The target is the bacterial aromatic compound degradation protein PaaI.

Target sequence: MTDTAATEMIHGLVPLSVTLGITADAAGPDEVVLSLDWAESLTTGGGVLHGGIVMALADTSGAVCAFLNLPEGAGGTTTIESKTNFFAATRSGTVKAHSRPLHVGRRVIVVETEIRGDNGKLAAKTIQSQAVL

Starting minibinder: GKEELLDKIKKKTKDYKGLLKAMKKFAKKYAKKSKALPNLYKKFKKSGKKIFDMFRNIFLRMLRALEQ

A model of the two together, with the target as the first chain:
């Protein structure tokens, strides 16, 4: 269920999330859950949600998760690496990104994000490493 | 109204002490509606001086959404 305050946190942290219509169900240090609706304007020429859009959703979700895990005194994060594997196409409905930290260090935070469609099946998975600034 | 409250809070949150105080107040007020503002408050306490303007902007956006 959409959390309007969490959504505004995401929109404030990542202006691209406004452009893409991303909303948030949760935003905390242990879990970030973002949603993006399929739309024709976000597809390939064949009606499949563009892989780059899936990657943008995952990157946004993971970056916010890392931000909420920043150690004391840190001013932000920057992405060192992000890798997405794609398992299923999305042709309608909503995809949800579920991010959780895998490692929270003083200098590096690693986040795992699972992307799932309405059928509950894993559509993509992202691992990203964020440098602590 | 809502816009008058937001203007008042904008004036009170121009420095770290004012923003911290306002975030604490409203995180407590809205804790049952959303965990997002309490989570932002906790992060601001630990890291907020370095990126004050960003935290202030996010807080004001969240407050506008919560005061509907």
């Amino acid at each position: 269920m959409t959390d309007t305050a969490a959504t505004e946190m995401i929109h404030g942290l990542v202006p691209l999330s406004v452009t893409l219509g991303i909303t948030a169900d949760a935003a905390g240090p242990d879990e970030v859950v973002l949603s993006l609706d399929w739309a024709e304007s976000l597809t390939t020429g064949g009606g499949v949600l563009h892989g780059g859009i899936v990657m943008a959703l995952a990157d946004t979700s993971g970056a916010v998760c890392a931000f909420l895990n920043l150690p004391e005194g840190a001013g932000g994060t920057t992405t060192i690496e992000s890798k997405t594997n794609f398992f299923a196409a999305t042709r309608s409905g909503t995809v949800k990104a579920h991010s959780r930290p895998l490692h929270v260090g003083r200098r590096v935070i690693v986040v795992e994000t699972e992307i799932r469609g309405d059928n509950g099946k894993l559509a993509a998975k992202t691992i990203q490493s964020q440098a602590v600034l | 109204g809502k816009e008058e409250l937001l203007d008042k809070i904008k004036k009170k949150t121009k420095d770290y002490k004012g923003l911290l105080k306002a975030m604490k107040k409203f995180a407590k007020k809205y804790a049952k509606k959303s965990k997002a503002l309490p989570n932002l408050y906790k992060k601001f306490k630990k890291s907020g001086k370095k990126i004050f303007d960003m935290f202030r902007n996010i807080f004001l956006r969240m407050l506008r959404a919560l005061e509907q």

All structures and binding effects here are computed predictions, not experimental measurements.

Should D15S with N39H be considered a gain-of-binding variant? The binder's Asp15 sits in a loop with no steady target contact, while its Asn39, in helix 3, rests on the target's Gly28 and Pro29 and hydrogen-bonds to the Ala27 backbone. Yes, it gains predicted binding, and both mutations are kept. His39 holds on to Gly28 and Pro29 without the hydrogen bond, and Ser15 adds no contact, so the gain has no obvious explanation.

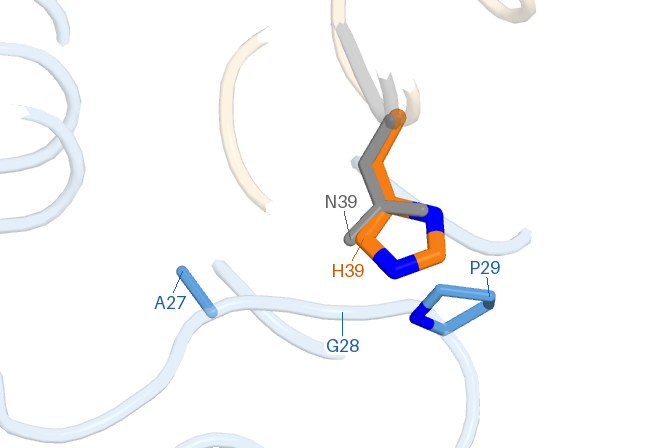
N39H, with the old side chain in gray, the new one in orange and the target's Ala27, Gly28 and Pro29 in blue. Throughout, dashed lines are the polar contacts of just the one model drawn; some don't hold up in repeat predictions, and the text doesn't count them.

Does A65L enhance binding? The binder's Ala65, in helix 4, lies against the target's Thr4. No, it sharply reduces predicted binding. Leu65 still meets Thr4, but the binder's Arg61 loses touch with the target's His11. The larger side chain may push the helix out of place.

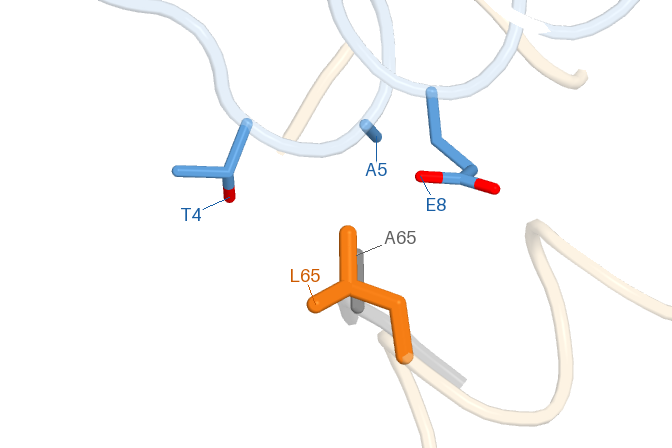
A65L beside the target's Thr4, Ala5 and Glu8.

K43I plus I58R: good idea or bad idea? In the binder, Lys43 of helix 3 touches the target's Phe67, Leu68 and Leu70 and hydrogen-bonds to the Leu70 backbone, while Ile58 of helix 4 covers the target's Met9, Gly12 and Leu13. Bad idea, by the prediction: binding drops steeply. No reliable bound structure emerges. Burying a charge in the greasy patch under position 58 is a plausible cause, though either mutation could contribute.

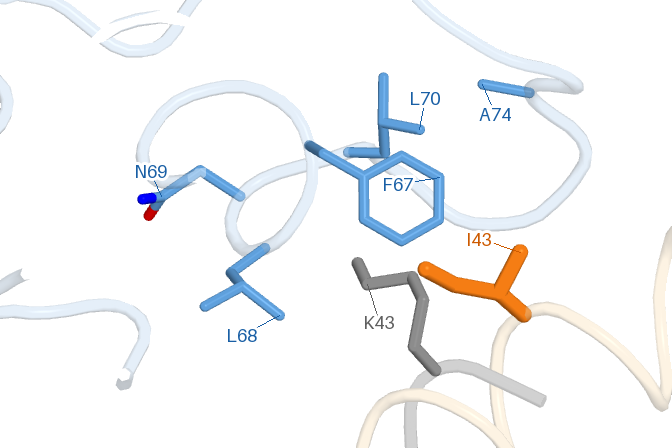
K43I with the target's Phe67, Leu68 and Leu70.

Does K43R alone, changing that same lysine on the target's Phe67, Leu68 and Leu70, make the binder stickier? Yes, it is predicted to be stickier, and the mutation stays. Arg43 preserves the lysine's contacts and adds a hydrogen bond to the target's Pro71 backbone. Its broad guanidinium group probably suits this loop because it can bridge neighboring carbonyls.

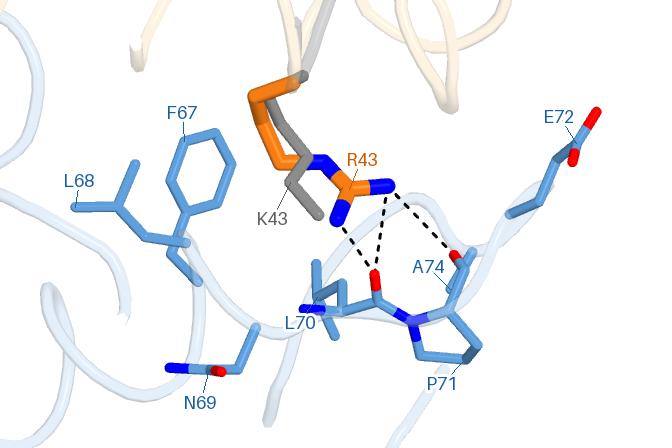
K43R with the target's Phe67, Leu68, Leu70 and Pro71.

Is a variant with K46L and A65L predicted to bind better or worse than the best design so far? The binder's Lys46, in helix 3, leans on the target's Glu72 and shares a backbone hydrogen bond with Gly73, while its Ala65 meets the target's Thr4. Worse: modelled binding drops. Leu46 retains the lysine's contacts, Leu65 shifts to the target's Glu8, and the binder's Arg61 again leaves the target's His11. The earlier A65L result makes that mutation the likelier cause.

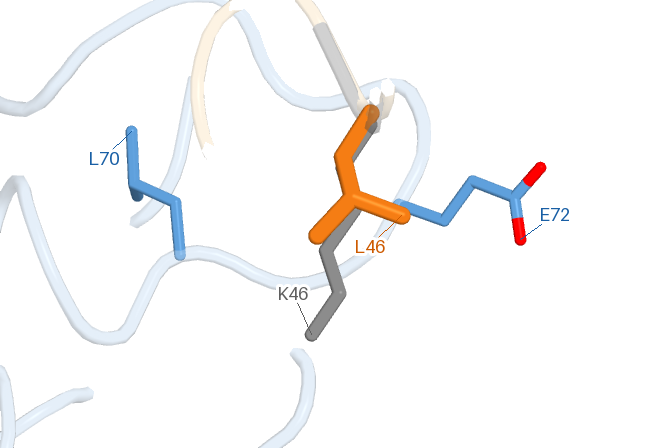
K46L near the target's Leu70 and Glu72.

Does K46R with S47D tend to improve or spoil binding? Next to the binder's Lys46, which holds the target's Glu72 and Gly73, Ser47 hydrogen-bonds to the target's Ala74 backbone. The pair is predicted to spoil it badly. Arg46 trades its bond to Gly73 for one to the target's Leu70, Asp47 settles on Glu72 and bonds to Gly73, and the binder's Arg43 loses its bond to the target's Pro71. A negative charge may be unwelcome beside a glutamate and backbone carbonyls.

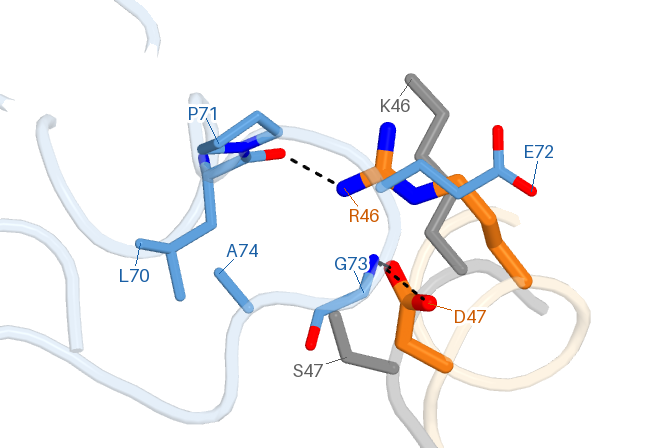
K46R and S47D along the target's loop from Leu70 to Ala74.

Is L40F with N57K a gain-of-binding variant? The binder's Leu40, in helix 3, only grazes the target's Met9, and its Asn57, in helix 4, has no lasting contact. Yes, computed binding rises, and both mutations carry forward. Phe40 sits against Met9, while Lys57 stays unengaged. The ring plausibly fills a gap, though the two changes are not tested separately.

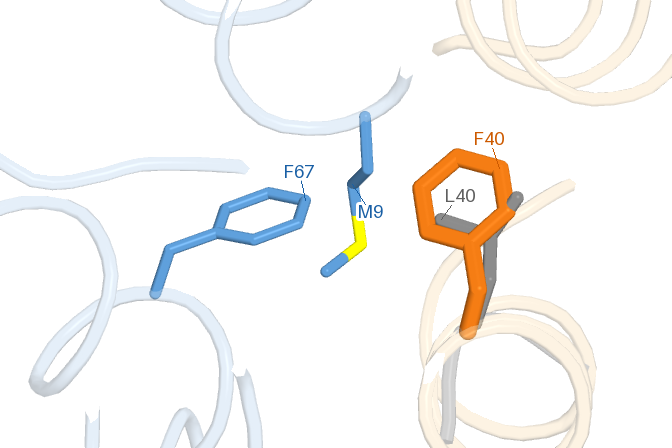
L40F with the target's Met9 and Phe67.

Do H39E and F40Y together enhance binding? The binder's His39 covers the target's Gly28 and Pro29, and its Phe40 meets the target's Met9. No, they greatly reduce predicted binding. Glu39 keeps only Pro29, Tyr40 stays on Met9, and the binder's Arg43 slips off the target's Leu68. Both mutations add polarity, which may be costly on this largely nonpolar surface.

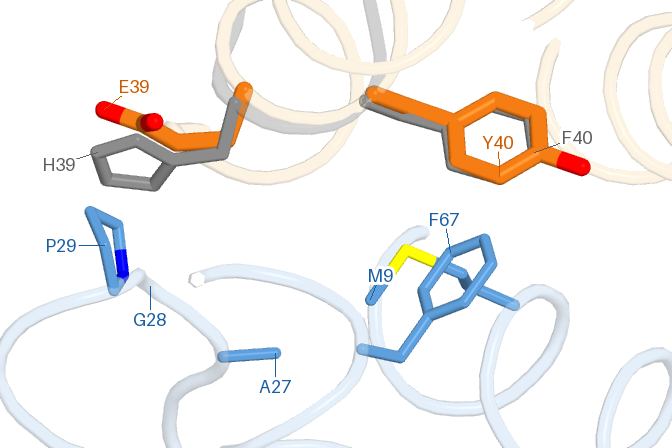
H39E and F40Y with the target's Met9, Gly28, Pro29 and Phe67.

Is K10E a good or a bad idea? The binder's Lys10, in helix 1, makes no stable contact with the target. Neither, really: predicted binding holds steady, and the mutation is not kept. Glu10 finds no partner either, which probably explains why reversing the charge matters so little.

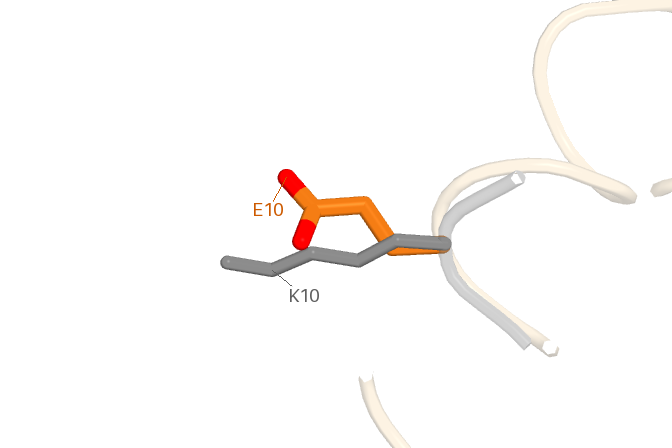
K10E, with no target residue close enough to draw.

Does F55Y make the binder stickier? Its Phe55, in helix 4, rests against the target's Phe67. No, it is modelled as about equally sticky, so phenylalanine stays. Tyr55 preserves the aromatic contact, which may be what counts here, although the binder's Ser47 and Ile51 let go of the target's Ala74 and Gly75, respectively.

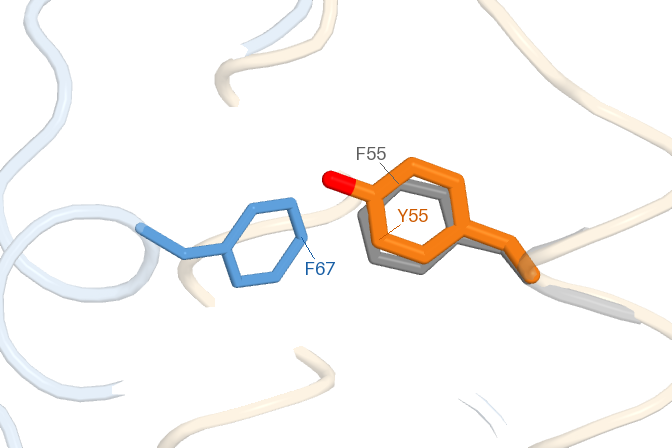
F55Y beside the target's Phe67.

If you ordered the K35Y variant, should you expect better or worse binding? The binder's Lys35, in helix 3, just brushes the target's Asp3. Worse: binding is expected to drop. Tyr35 makes only glancing contact with the target's Asp3 and Ala27. Losing a positive charge near the aspartate might matter, but the contacts offer little explanation.

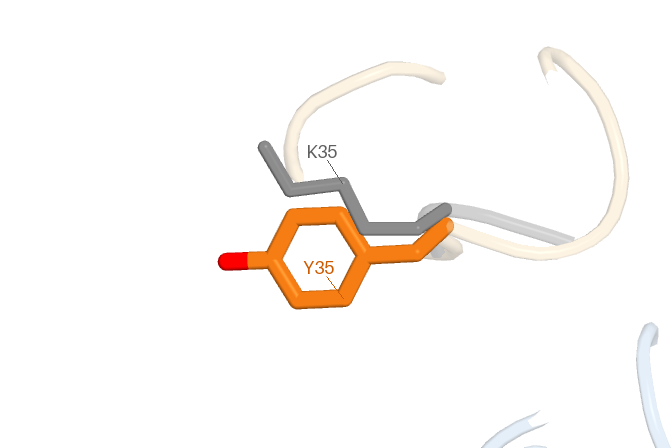
K35Y, with no target residue near enough to show.

Does combining R43K and K50S improve or spoil binding? The binder's Arg43 spans the target's Phe67, Leu68, Leu70 and Pro71, and its loop residue Lys50 touches and hydrogen-bonds to the target's Gly73. It spoils predicted binding. Lys43 keeps the nonpolar contacts without the backbone bonds, Ser50 disengages, and the binder's Ser47 loses its bond to the target's Ala74. A looser hold on this target loop is the likely cost.

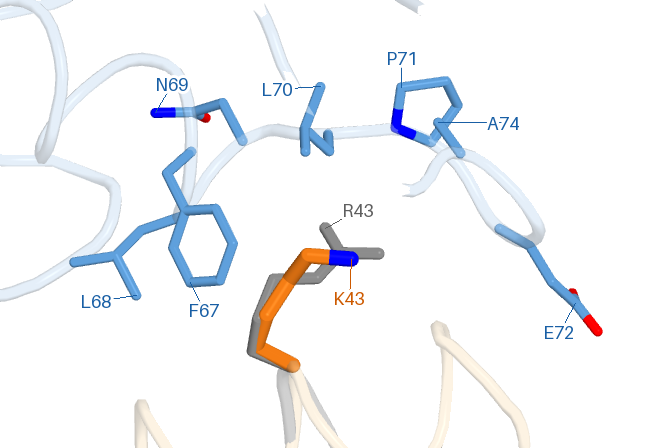
R43K with the target's Phe67, Leu68, Leu70 and Pro71.

Does K50Y, replacing the binder lysine that bonds to the target's Gly73 backbone, count as a gain of binding? No, it is computed to lose binding. Tyr50 still touches Gly73, but the hydrogen bond is gone, suggesting that contact alone is not enough here.

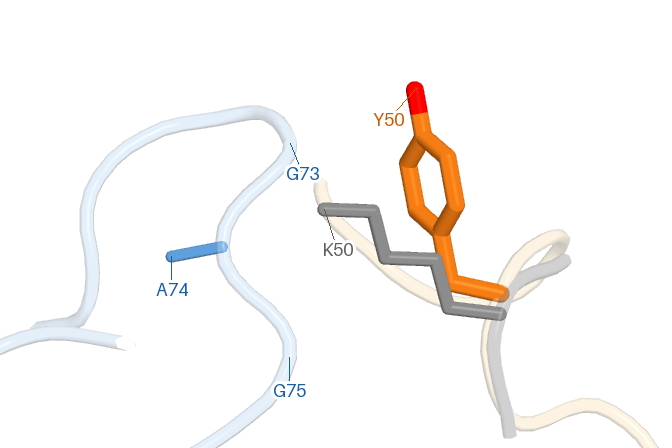
K50Y with the target's Gly73, Ala74 and Gly75.

Does S34T with R43A enhance binding? The binder's loop residue Ser34 hydrogen-bonds to the target's Asp3, while its Arg43 reaches across the target's Phe67 and Leu68 to Leu70 and Pro71. No, predicted binding falls. Thr34 keeps its bond and adds contact with the target's Ala5, but Ala43 scarcely reaches Leu68. Removing so much side chain at position 43 seems the likelier cause.

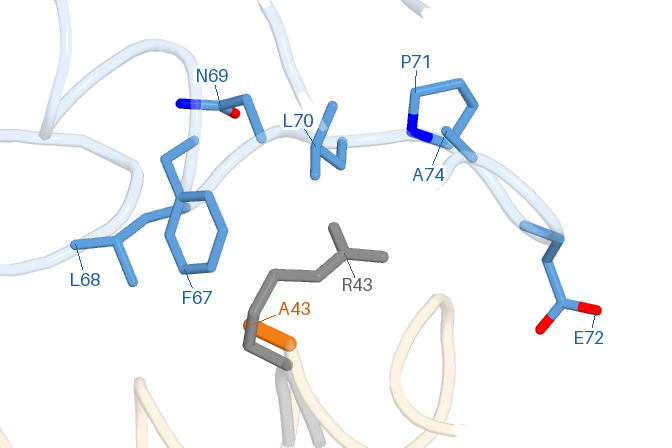
R43A with the target's Phe67, Leu68, Leu70 and Pro71.

How about I51N with E67L: good idea or bad? The binder's loop residue Ile51 lies against the target's Gly75, and its Glu67, in helix 4, has no consistent partner. Good idea: predicted affinity rises, and both mutations join the best design so far. Asn51 hydrogen-bonds to the Gly75 backbone and the binder's Lys50 now touches Gly75 too, though its Ser47 loses the bond to the target's Ala74. A polar side chain may suit this exposed backbone, but the binder's Leu67, still out of contact, could help indirectly.

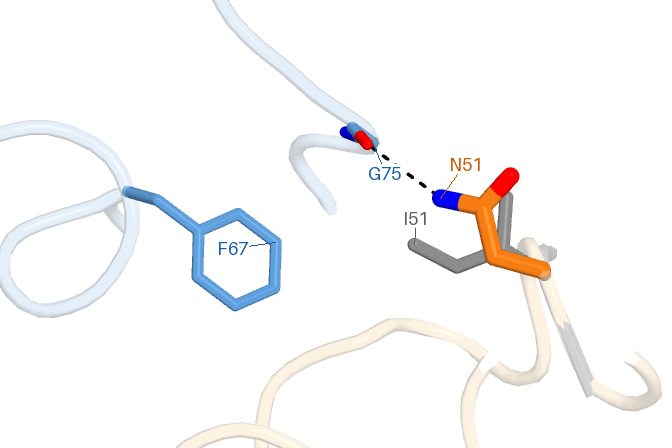
I51N with the target's Phe67 and Gly75.

Do H39N and R43V make the binder stickier? Its His39 sits on the target's Gly28 and Pro29, and its Arg43 on the target's Phe67, Leu68, Leu70 and Pro71. No, it is predicted to be about equally sticky, and neither is kept. Val43 holds only Phe67 and Leu68. However, the binder's Asn39 and Ser47 regain bonds to the target's Ala27 and Ala74, and its Phe40 reaches Phe67, which may make up for the missing arginine.

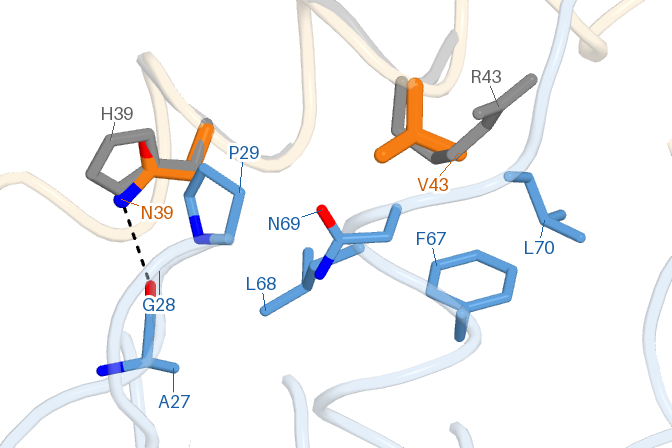
R43V and H39N with the target's Ala27 to Pro29 and Phe67 to Leu70.

Is S47N with M62F predicted to bind better or worse than the best design so far? The binder's Ser47 now only skims the target's Gly73 and Ala74, and its Met62, in helix 4, nestles against the target's Ala5 and Met9. Much worse, the prediction says. Asn47 bonds to the target's Pro71 and Ala74 backbones and Phe62 adds the target's Glu8, but the binder's Arg43 loses its packing against Leu70 and its bond to Pro71. The extra bulk may shift how the binder sits.

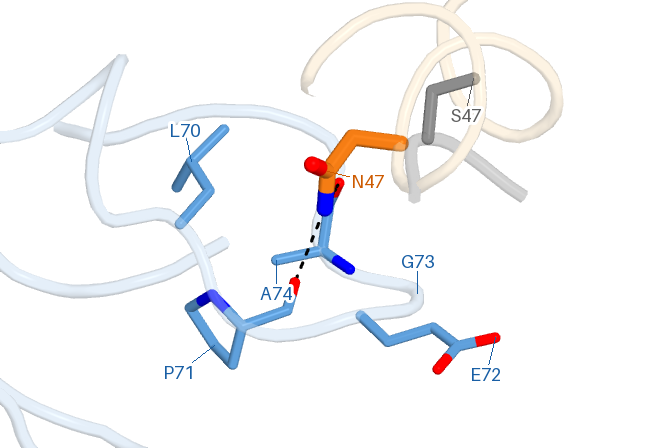
S47N along the target's loop from Leu70 to Ala74.

Is H39V with S47F likely to improve or spoil binding? The binder's His39 covers the target's Gly28 and Pro29, whereas its Ser47 hardly meets the target's Gly73 and Ala74. It is predicted to spoil it. Val39 adds the target's Leu68, and Phe47 spreads over the target's Phe67, Leu70, Ala74 and Gly75. The ring may crowd its binder neighbors, since Arg43, Lys50 and Phe55 lose their contacts with the target's Pro71, Gly75 and Phe67, respectively.

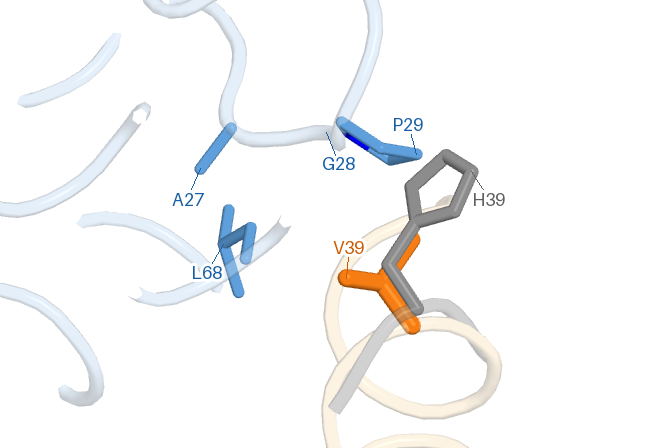
H39V with the target's Gly28, Pro29 and Leu68.

Should M62L with L66T be considered a gain of binding? In binder helix 4, Met62 touches the target's Ala5 and Met9, and Leu66 also covers Ala5. No, the predicted loss is large. Leu62 keeps its partners and adds the target's Glu8, but Thr66 disengages and the binder's Ala65 leaves the target's Thr4. The end of the helix may lift away without its nonpolar anchor, though either mutation could be responsible.

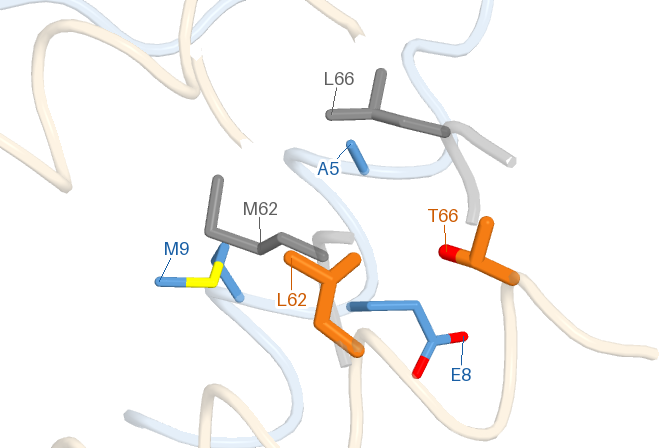
M62L and L66T with the target's Ala5, Glu8 and Met9.

The best design overall carries D15S, N39H, L40F, K43R, I51N, N57K and E67L, and is predicted to bind far better than the starting one.

Final sequence: GKEELLDKIKKKTKSYKGLLKAMKKFAKKYAKKSKALPHFYKRFKKSGKKNFDMFRKIFLRMLRALLQ

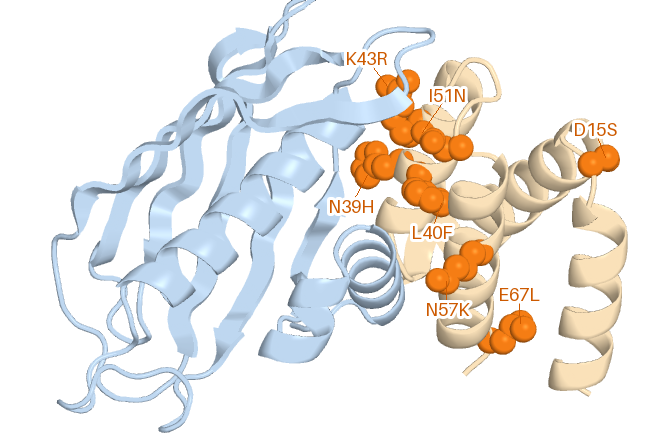
The final complex, with the target in pale blue, the binder in pale orange and the side chains that differ from the start as orange spheres.

So what does PaaI want from a binder? The predictions favor nonpolar cover for the target's Ala5, Met9, Leu13 and Phe67, supplied by the binder's Phe40, Met54, Phe55, Ile58, Met62 and Leu66, with tyrosine tolerated at 55. Around that patch, the binder's His39 rests on the target's Gly28 and Pro29, its Ser34 hydrogen-bonds to the target's Asp3, and its Arg61 forms a salt bridge with the target's Glu8.

Along the target's loop from Leu70 to Gly75, they favor side chains that donate hydrogen bonds to backbone: the binder's Arg43, Lys50 and Asn51. Single mutations support the first two, although valine at 43 does about as well when paired with Asn39.

They disfavor leucine in place of the binder's small Ala65, and tyrosine in place of Lys35 or Lys50. Paired mutations, where blame is less certain, also argue against enlarging Ser47, putting a charge at 39 or 58, and replacing Met62 or Leu66. On this surface, a side chain that gains contacts while displacing its neighbors tends to lower predicted binding.